Side-chain changes in a nanobody modelled against a DUF1917 protein

The starting design was a 117-residue nanobody that sat against the DUF1917 domain-containing protein of Ktedonobacter racemifer, covering a site made mostly of loops with its CDRs and part of its framework. Nobody measured binding here; all structures and outcomes are computed predictions.

Target sequence: MKEELIQYGASYDGVWSWALAEKQEGTSRTGKWMFWPKSEGAIPIWRTICELTRSHQLGIQAKMRVEKRDETDALLICVYTRDSEDVEDLQRIVDILREKVPPHYFLLYKEDTMKRRNADRRLCKWCVYPNQRTIHVDS

Starting nanobody: QVQLQESGGGLVEAGGSLRLSCLGSGLTSSGNPIGWFRQAPGKEREFVASIVLSSGGTNYADSVKGRFTISRDNAKNTVYLQMSSLKPEDTAVYYCAGMDRNYQAVWGQGTQVTVSS

In silico complex, binder last:
Amino acid sequence: MKEELIQYGASYDGVWSWALAEKQEGTSRTGKWMFWPKSEGAIPIWRTICELTRSHQLGIQAKMRVEKRDETDALLICVYTRDSEDVEDLQRIVDILREKVPPHYFLLYKEDTMKRRNADRRLCKWCVYPNQRTIHVDS
Amino acid sequence: QVQLQESGGGLVEAGGSLRLSCLGSGLTSSGNPIGWFRQAPGKEREFVASIVLSSGGTNYADSVKGRFTISRDNAKNTVYLQMSSLKPEDTAVYYCAGMDRNYQAVWGQGTQVTVSS
């Protein structure tokens, strides 16, 4: 599994497999949609994200953890976006994720500039519920 | 293991009130959102209301604003949906949904709410 997740990415940094959309740059307000596939089924999901990212159908880049971090059976995928306030672009990406990836995952959005002062990993700007496309405030 | 159990559904006349409960065992993480959804026959499941357990922040669908109130009792691991001024179009199976420690969606079994005219 780990080796396949790395193979589908454009690069590997020792923790993350990365997919890149060439010549894409973010604003000062970059952020990411996050979801957590289980190890089972992770490979086809990551392959899809990589293909969509390289073809400029998603965000500016994406990354995926290639190993479980702790006792959980969940592997974080981040789909980076150009601007956390560009709701039209955020919605476009959500719509593609709901079409191309199993729709039963929560999608949580976090700004890259948000600091984790109390190690609270759940402070997010936006949320999309399973099988829904509507973006809600999650703060 | 996170488990959600809805209760409080039933038959009520239009204009009436009903309180749904969602008992959530294993929901201990701060910032974890809990939401109510509903599904009428032949329709897709739609968002109704949500609450962030740590902050108490709430969101409502436009169709229920001013009529429904979501609240929490963290000591009892319970989220409530107080429904008032009920209309026949509120008839649906109501589900609560949350996220477990692995960020996976957890749904309750649903509770039927029927609003007669």
């Amino acid at each position: 599994m780990k080796e396949e997740l790395i193979q589908y990415g454009a690069s590997y940094d020792g923790v993350w497999s990365w997919a890149l959309a060439e010549k894409q740059e973010g604003t000062s307000r970059t952020g990411k949609w996050m979801f957590w596939p289980k190890s089972e089924g992770a490979i086809p999901i990551w392959r899809t994200i990589c293909e969509l990212t390289r073809s400029h159908q998603l965000g500016i880049q994406a990354k995926m953890r290639v190993e479980k971090r702790d006792e959980t059976d969940a592997l974080l995928i981040c789909v980076y976006t150009r601007d956390s306030e560009d709701v039209e672009d955020l919605q476009r990406i959500v719509d593609i994720l709901r079409e191309k990836v199993p729709p039963h995952y929560f999608l949580l959005y976090k700004e890259d500039t948000m600091k984790r002062r109390n190690a609270d990993r759940r402070l997010c700007k936006w949320c999309v519920y399973p099988n829904q496309r509507t973006i809600h405030v999650d703060s | 293991q996170v488990q959600l159990q809805e209760s409080g559904g039933g038959l009520v006349e239009a204009g009436g009130s009903l309180r749904l409960s969602c008992l959530g065992s294993g929901l201990t993480s701060s910032g974890n959102p809990i939401g109510w959804f509903r599904q009428a026959p032949g329709k897709e499941r739609e968002f109704v209301a949500s609450i962030v357990l740590s902050s108490g922040g709430t969101n409502y669908a436009d169709s229920v604003k001013g009529r429904f109130t979501i609240s929490r009792d963290n000591a009892k691991n319970t989220v409530y949906l107080q429904m008032s001024s009920l209309k026949p179009e509120d008839t649906a199976v109501y589900y609560c949904a949350g996220m477990d420690r692995n960020y996976q969606a957890v749904w309750g079994q649903g509770t039927q709410v029927t609003v007669s005219s």

Numbering is sequential along each chain and follows no antibody scheme. The binder's F37, F47 and S50 gathered around target Y129, while its M99 and A105 covered target F106, L108 and P130. Binder Y103 and Q104 met target W36, and binder N32 hydrogen-bonded to target R122.

The first design combined V52A in CDR2 with N102D in CDR3. The valine had grazed target D138, and the asparagine had rested on target T72. Relative to the start, the pair strengthened the predicted association, and it became the current lead. D102 kept the T72 contact and added a salt bridge to target K38, A52 lay against D138, and binder P33 met target Y129. The new charge pair was a plausible cause, though neither change was tested alone.

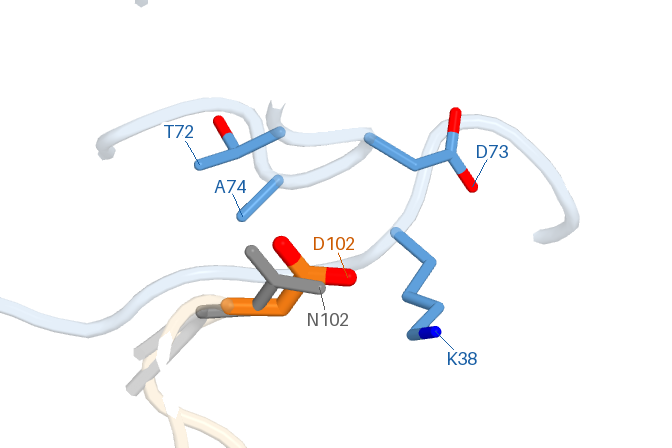
N102D near target K38 and T72, with the old side chain gray, the new one orange and target residues blue. The close-ups each come from a single predicted structure, whose polar contacts are dashed; the text follows the consensus of the predictions, so the two can differ.

Next came D102R and Y103F, replacing the aspartate paired with target K38 and the tyrosine on target W36. In the prediction, this variant performed far worse than the current lead. It could not be placed reliably, so there were no contacts to interpret. Repulsion between arginine and K38 was a reasonable guess, but the missing tyrosine hydroxyl may also have mattered.

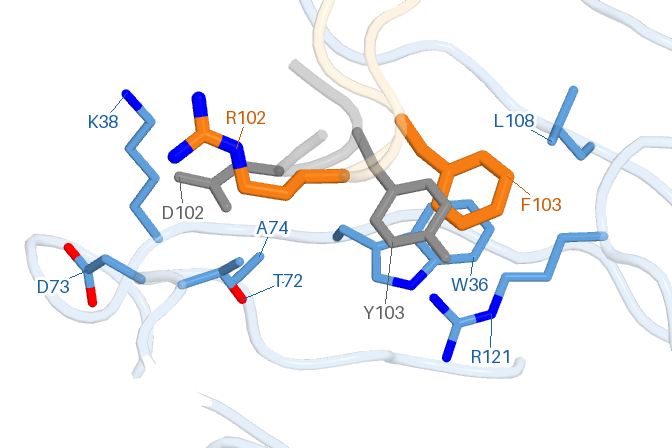
D102R and Y103F near target W36, K38 and T72.

P33R changed a CDR1 proline that lay against target C127 and Y129. With this arginine, the complex was predicted to be far more stable, and the change was carried forward. R33 kept both contacts, reached target F106 and L108, hydrogen-bonded to the backbone of target R122 and formed a salt bridge with target D138. Arginine probably suited this mixed surface because its long stem could cover hydrophobic groups while its charged tip found polar partners.

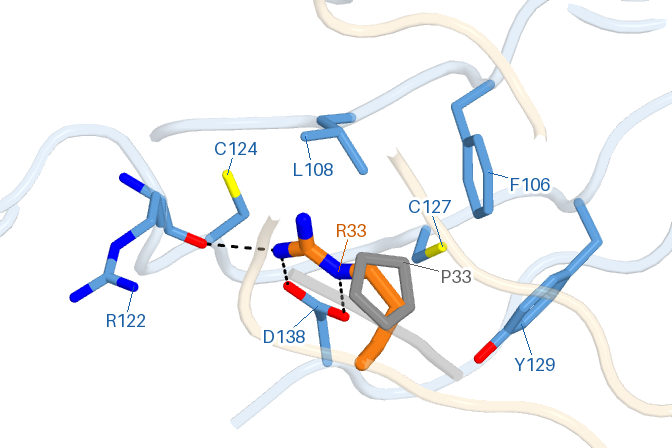
P33R among target F106, L108, R122, Y129 and D138.

G57S added a side chain to a CDR2 glycine that had only brushed target S139. The modelled variant looked like neither a better nor a worse binder than the current lead, and was not kept. The serine hydrogen-bonded to the S139 backbone, but a bond at the very end of the target chain may have offered little over one to water.

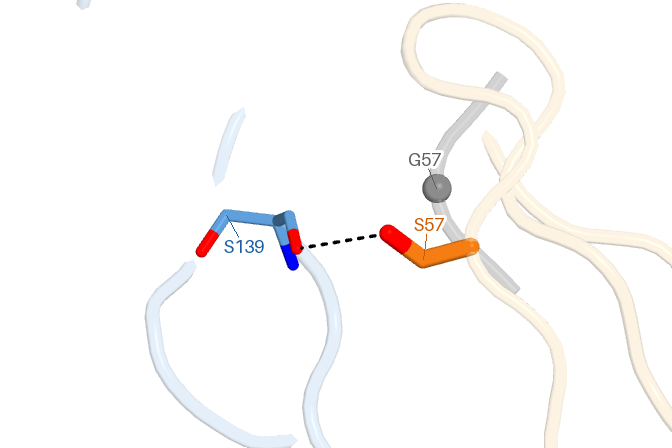
G57S beside target S139.

Another design paired N59D with Y103N. The asparagine had hydrogen-bonded to the backbone of target V137, and the tyrosine had leaned on target W36. The predicted outcome for target engagement was a large loss. D59 bonded to target H136 instead, and N103 still touched W36. Binder R33 shifted to the V137 backbone, letting go of target F106, L108 and R122. That rearrangement may have been the cost, though it could not be assigned to either change.

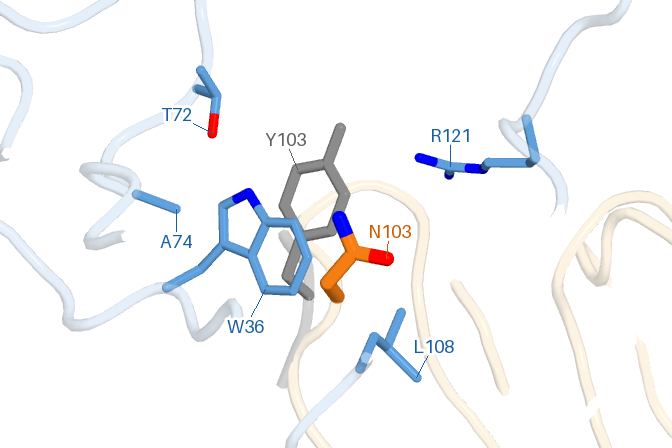
Y103N near target W36, T72 and A74.

S50T and N59S altered the CDR2 residues touching target Y129 and the target V137 backbone, respectively. When both were applied, predicted binding stayed flat, and the current lead stood. T50 hydrogen-bonded to Y129, S59 did so to target H136, and the binder backbone at I34 and G35 also bonded to Y129. These gains may merely have offset the lost V137 bond.

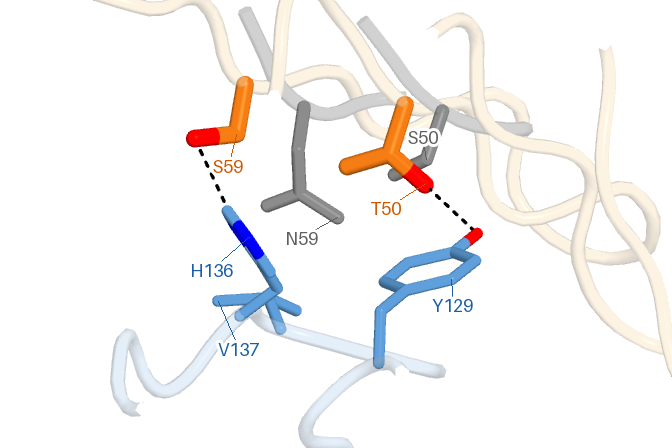
S50T and N59S near target Y129, H136 and V137.

R33Y and Y103R replaced the arginine spanning target F106 to D138 and the tyrosine on target W36. Relative to the current lead, they greatly weakened the computed association. R103 still lay on W36, but Y33 touched only target L108 and D138, with no salt bridge or backbone hydrogen bond. Losing the arginine's network seemed the likelier cause, although the two changes were not separated.

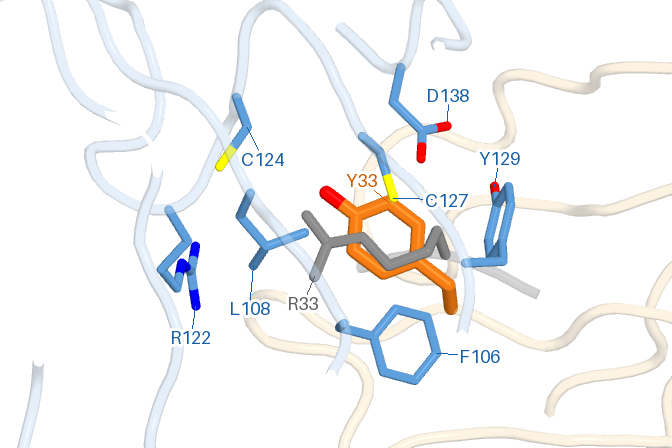
R33Y among target F106, L108, R122 and D138.

G31N changed a CDR1 glycine at the fringe of target R122. This variant was predicted to perform on par with the current lead, which stayed in place. The asparagine remained just as marginal, which probably explained the result, and an added contact between binder F47 and target Y129 brought no evident benefit.

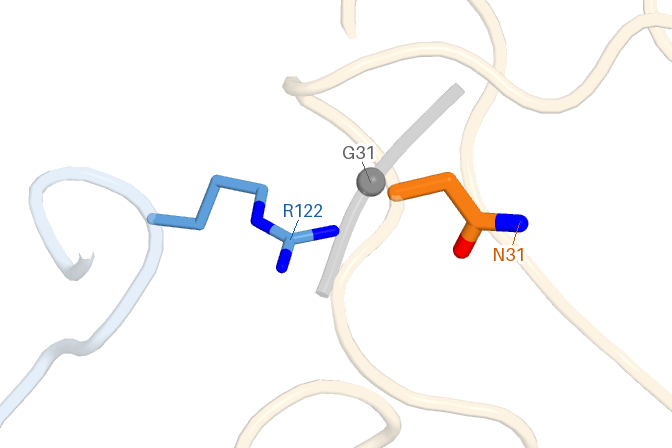
G31N beside target R122.

G31I changed the same glycine, this time with Y103N at the target W36 contact. Once the binder acquired both, the complex was expected to be far less stable. I31 found no lasting partner, while N103 stayed on W36. Both designs containing Y103N had now fared badly, suggesting that a short amide was a poor substitute for a ring against tryptophan, though each had a second change.

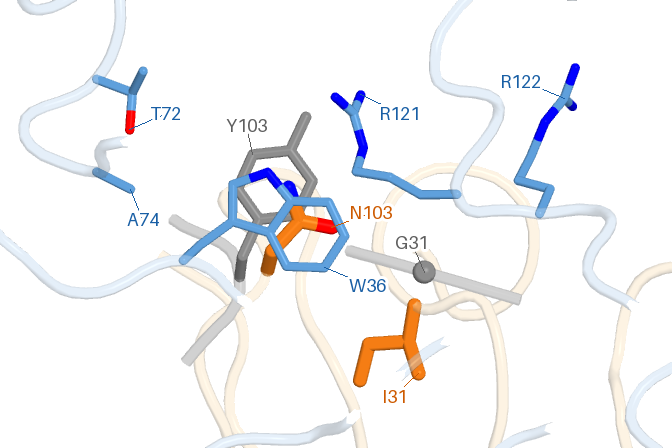
Y103N and G31I with target W36 and R122.

I34L swapped a CDR1 isoleucine that had skimmed target Y129. In the model, it looked like no better or worse a binder than the current lead, and it was dropped. Leucine made the same faint contact, so the exchange of similar hydrophobic side chains probably left the interface undisturbed.

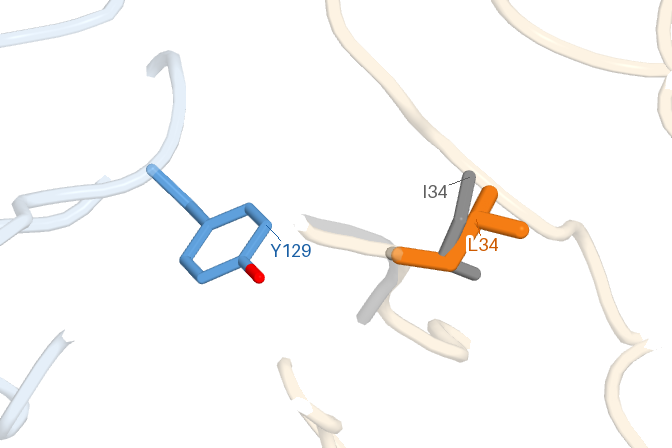
I34L beside target Y129.

T28R and Y103K changed a threonine with no regular target partner and the tyrosine on target W36. The computed result was essentially no change in engagement, and neither was kept. R28 found no partner either, K103 lay on W36, and binder R33 lost its bond to the target R122 backbone. Lysine's long carbon chain may have stood in for the ring. Arginine could plausibly do likewise, which would fit R33Y having caused the earlier loss alongside Y103R.

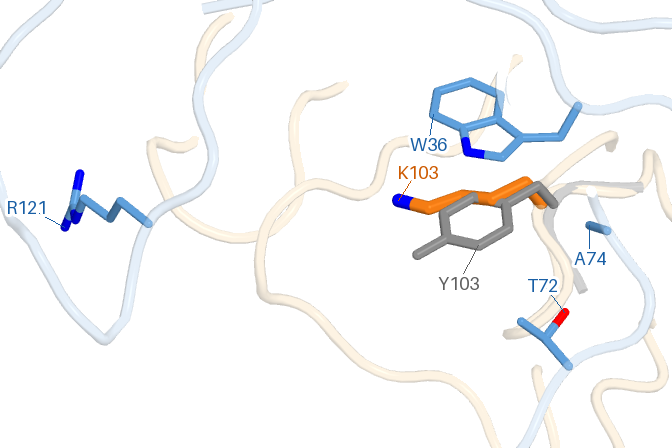
Y103K near target W36, T72 and A74.

G35V and A105W enlarged a glycine just within reach of target Y129 and an alanine seated on target F106 and P130. With both applied, predicted binding went down sharply. Both new side chains touched Y129, and W105 retained the alanine's partners. However, binder R33 and M99 came off target L108, and R33 lost its backbone bond to target R122. The extra bulk probably wedged these neighbours away.

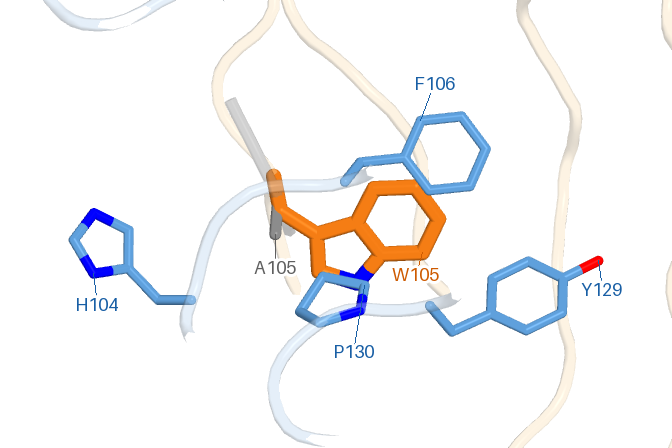
A105W near target F106, Y129 and P130.

M99F and A105I changed the methionine on target F106 and L108 and the alanine on target F106 and P130. Compared with the current lead, the pair left the predicted association much weaker. No trustworthy arrangement emerged, so contacts could not explain it. A rigid ring and a branched side chain may have crowded a patch that had accommodated flexible methionine and small alanine.

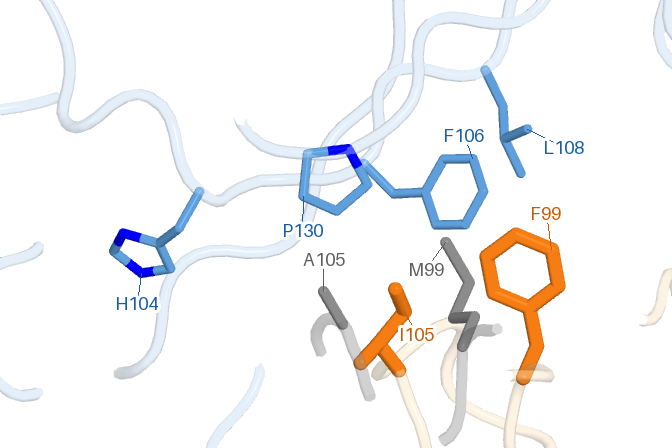
A105I and M99F near target F106, L108 and P130.

Q104N shortened a glutamine that had hydrogen-bonded to the backbone of target W36 and rested on target K38. The variant was predicted to perform worse than the current lead. Asparagine lost the bond and hardly reached K38. Since the amide group was the same, the missing length was the likely reason.

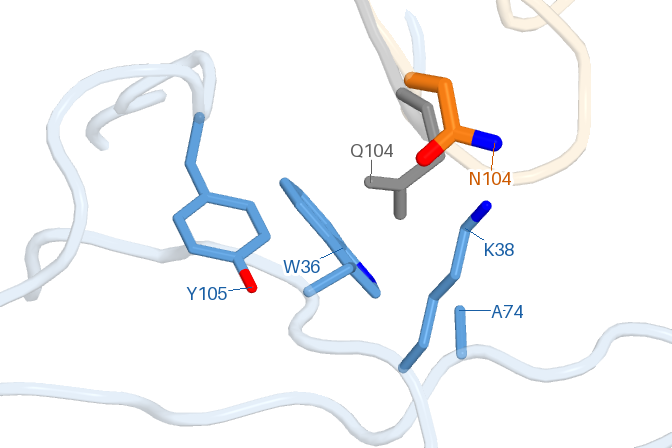
Q104N near target W36 and K38.

G31N then returned alongside A52V, which restored the starting valine. The glycine and alanine had been in only light contact with target R122 and D138, respectively. With this pair, the modelled complex was more stable, and it became the current lead. V52 settled against D138, while N31 had no consistent contact. New hydrogen bonds joined binder N32 to the R122 backbone, binder S54 to target D120, and binder R101 to the target E71 backbone. G31N alone had been neutral, pointing to the valine's fuller packing or to the combination. This also hinted that the first design's gain had owed more to N102D than to V52A.

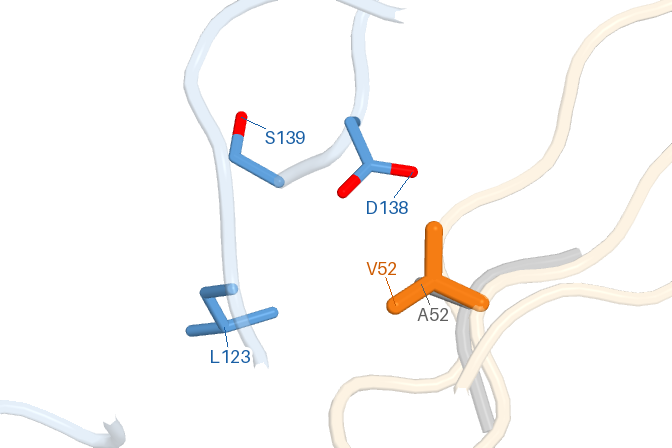
A52V near target L123, D138 and S139.

R33Y was then paired with G57D, replacing the arginine salt-bridged to target D138 and the glycine near target S139. In the prediction, this looked like a far worse binder than the current lead. Y33 hydrogen-bonded to D138 and the target R122 backbone but lacked the salt bridge and the contacts with target F106 and Y129. D57 sat close to the like-charged D138, and binder V52 and S54 lost contacts. Removing a positive charge and adding a negative one beside that aspartate probably both hurt.

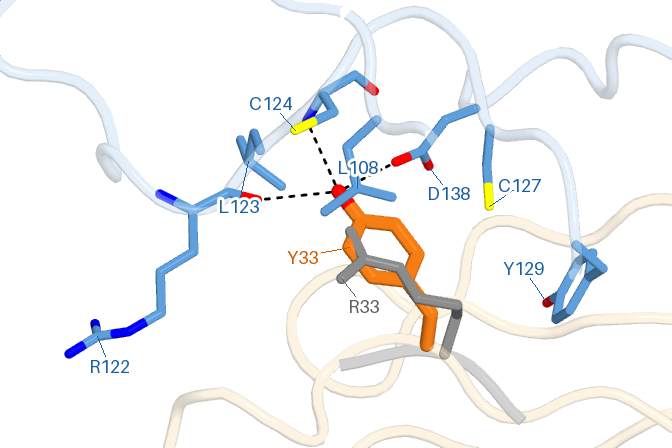
R33Y among target L108, R122, Y129 and D138.

The best design overall carried G31N, P33R and N102D, with position 52 back at valine. It was predicted to bind far better than the start, with a confidently modelled interface.

Final nanobody: QVQLQESGGGLVEAGGSLRLSCLGSGLTSSNNRIGWFRQAPGKEREFVASIVLSSGGTNYADSVKGRFTISRDNAKNTVYLQMSSLKPEDTAVYYCAGMDRDYQAVWGQGTQVTVSS

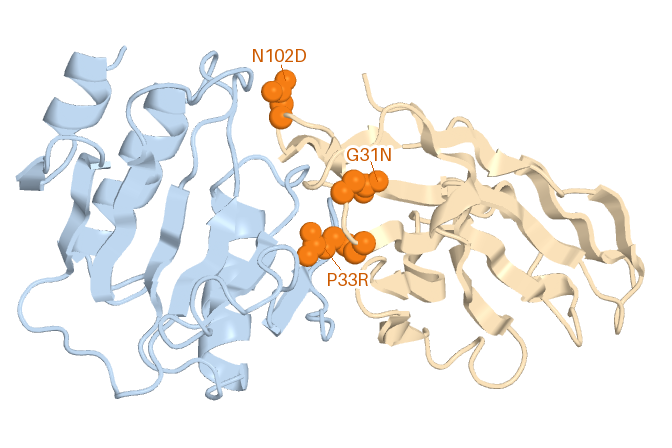
The final complex, with the target pale blue, the binder pale orange and side chains that differ from the start as orange spheres.

Above all, the predictions favored arginine at binder position 33, lying across target F106, L108 and Y129 and pairing with target D138. They also favored aspartate at 102 facing target K38, and glutamine at 104 to reach the target W36 backbone. The best design kept methionine at 99 and alanine at 105 on the hydrophobic patch, valine at 52, and framework F37 and F47 around target Y129. Binder position 103 seemed to need a ring or a long side chain against W36, while the modest changes tried alone at 31, 34 and 57 made little difference.

The predictions disfavored shortening binder residue 104. On the less certain evidence of paired changes, they also disfavored tyrosine at 33, asparagine at 103, added bulk at 35, 99 and 105, aspartate at 57 or 59, and a positive charge facing target K38.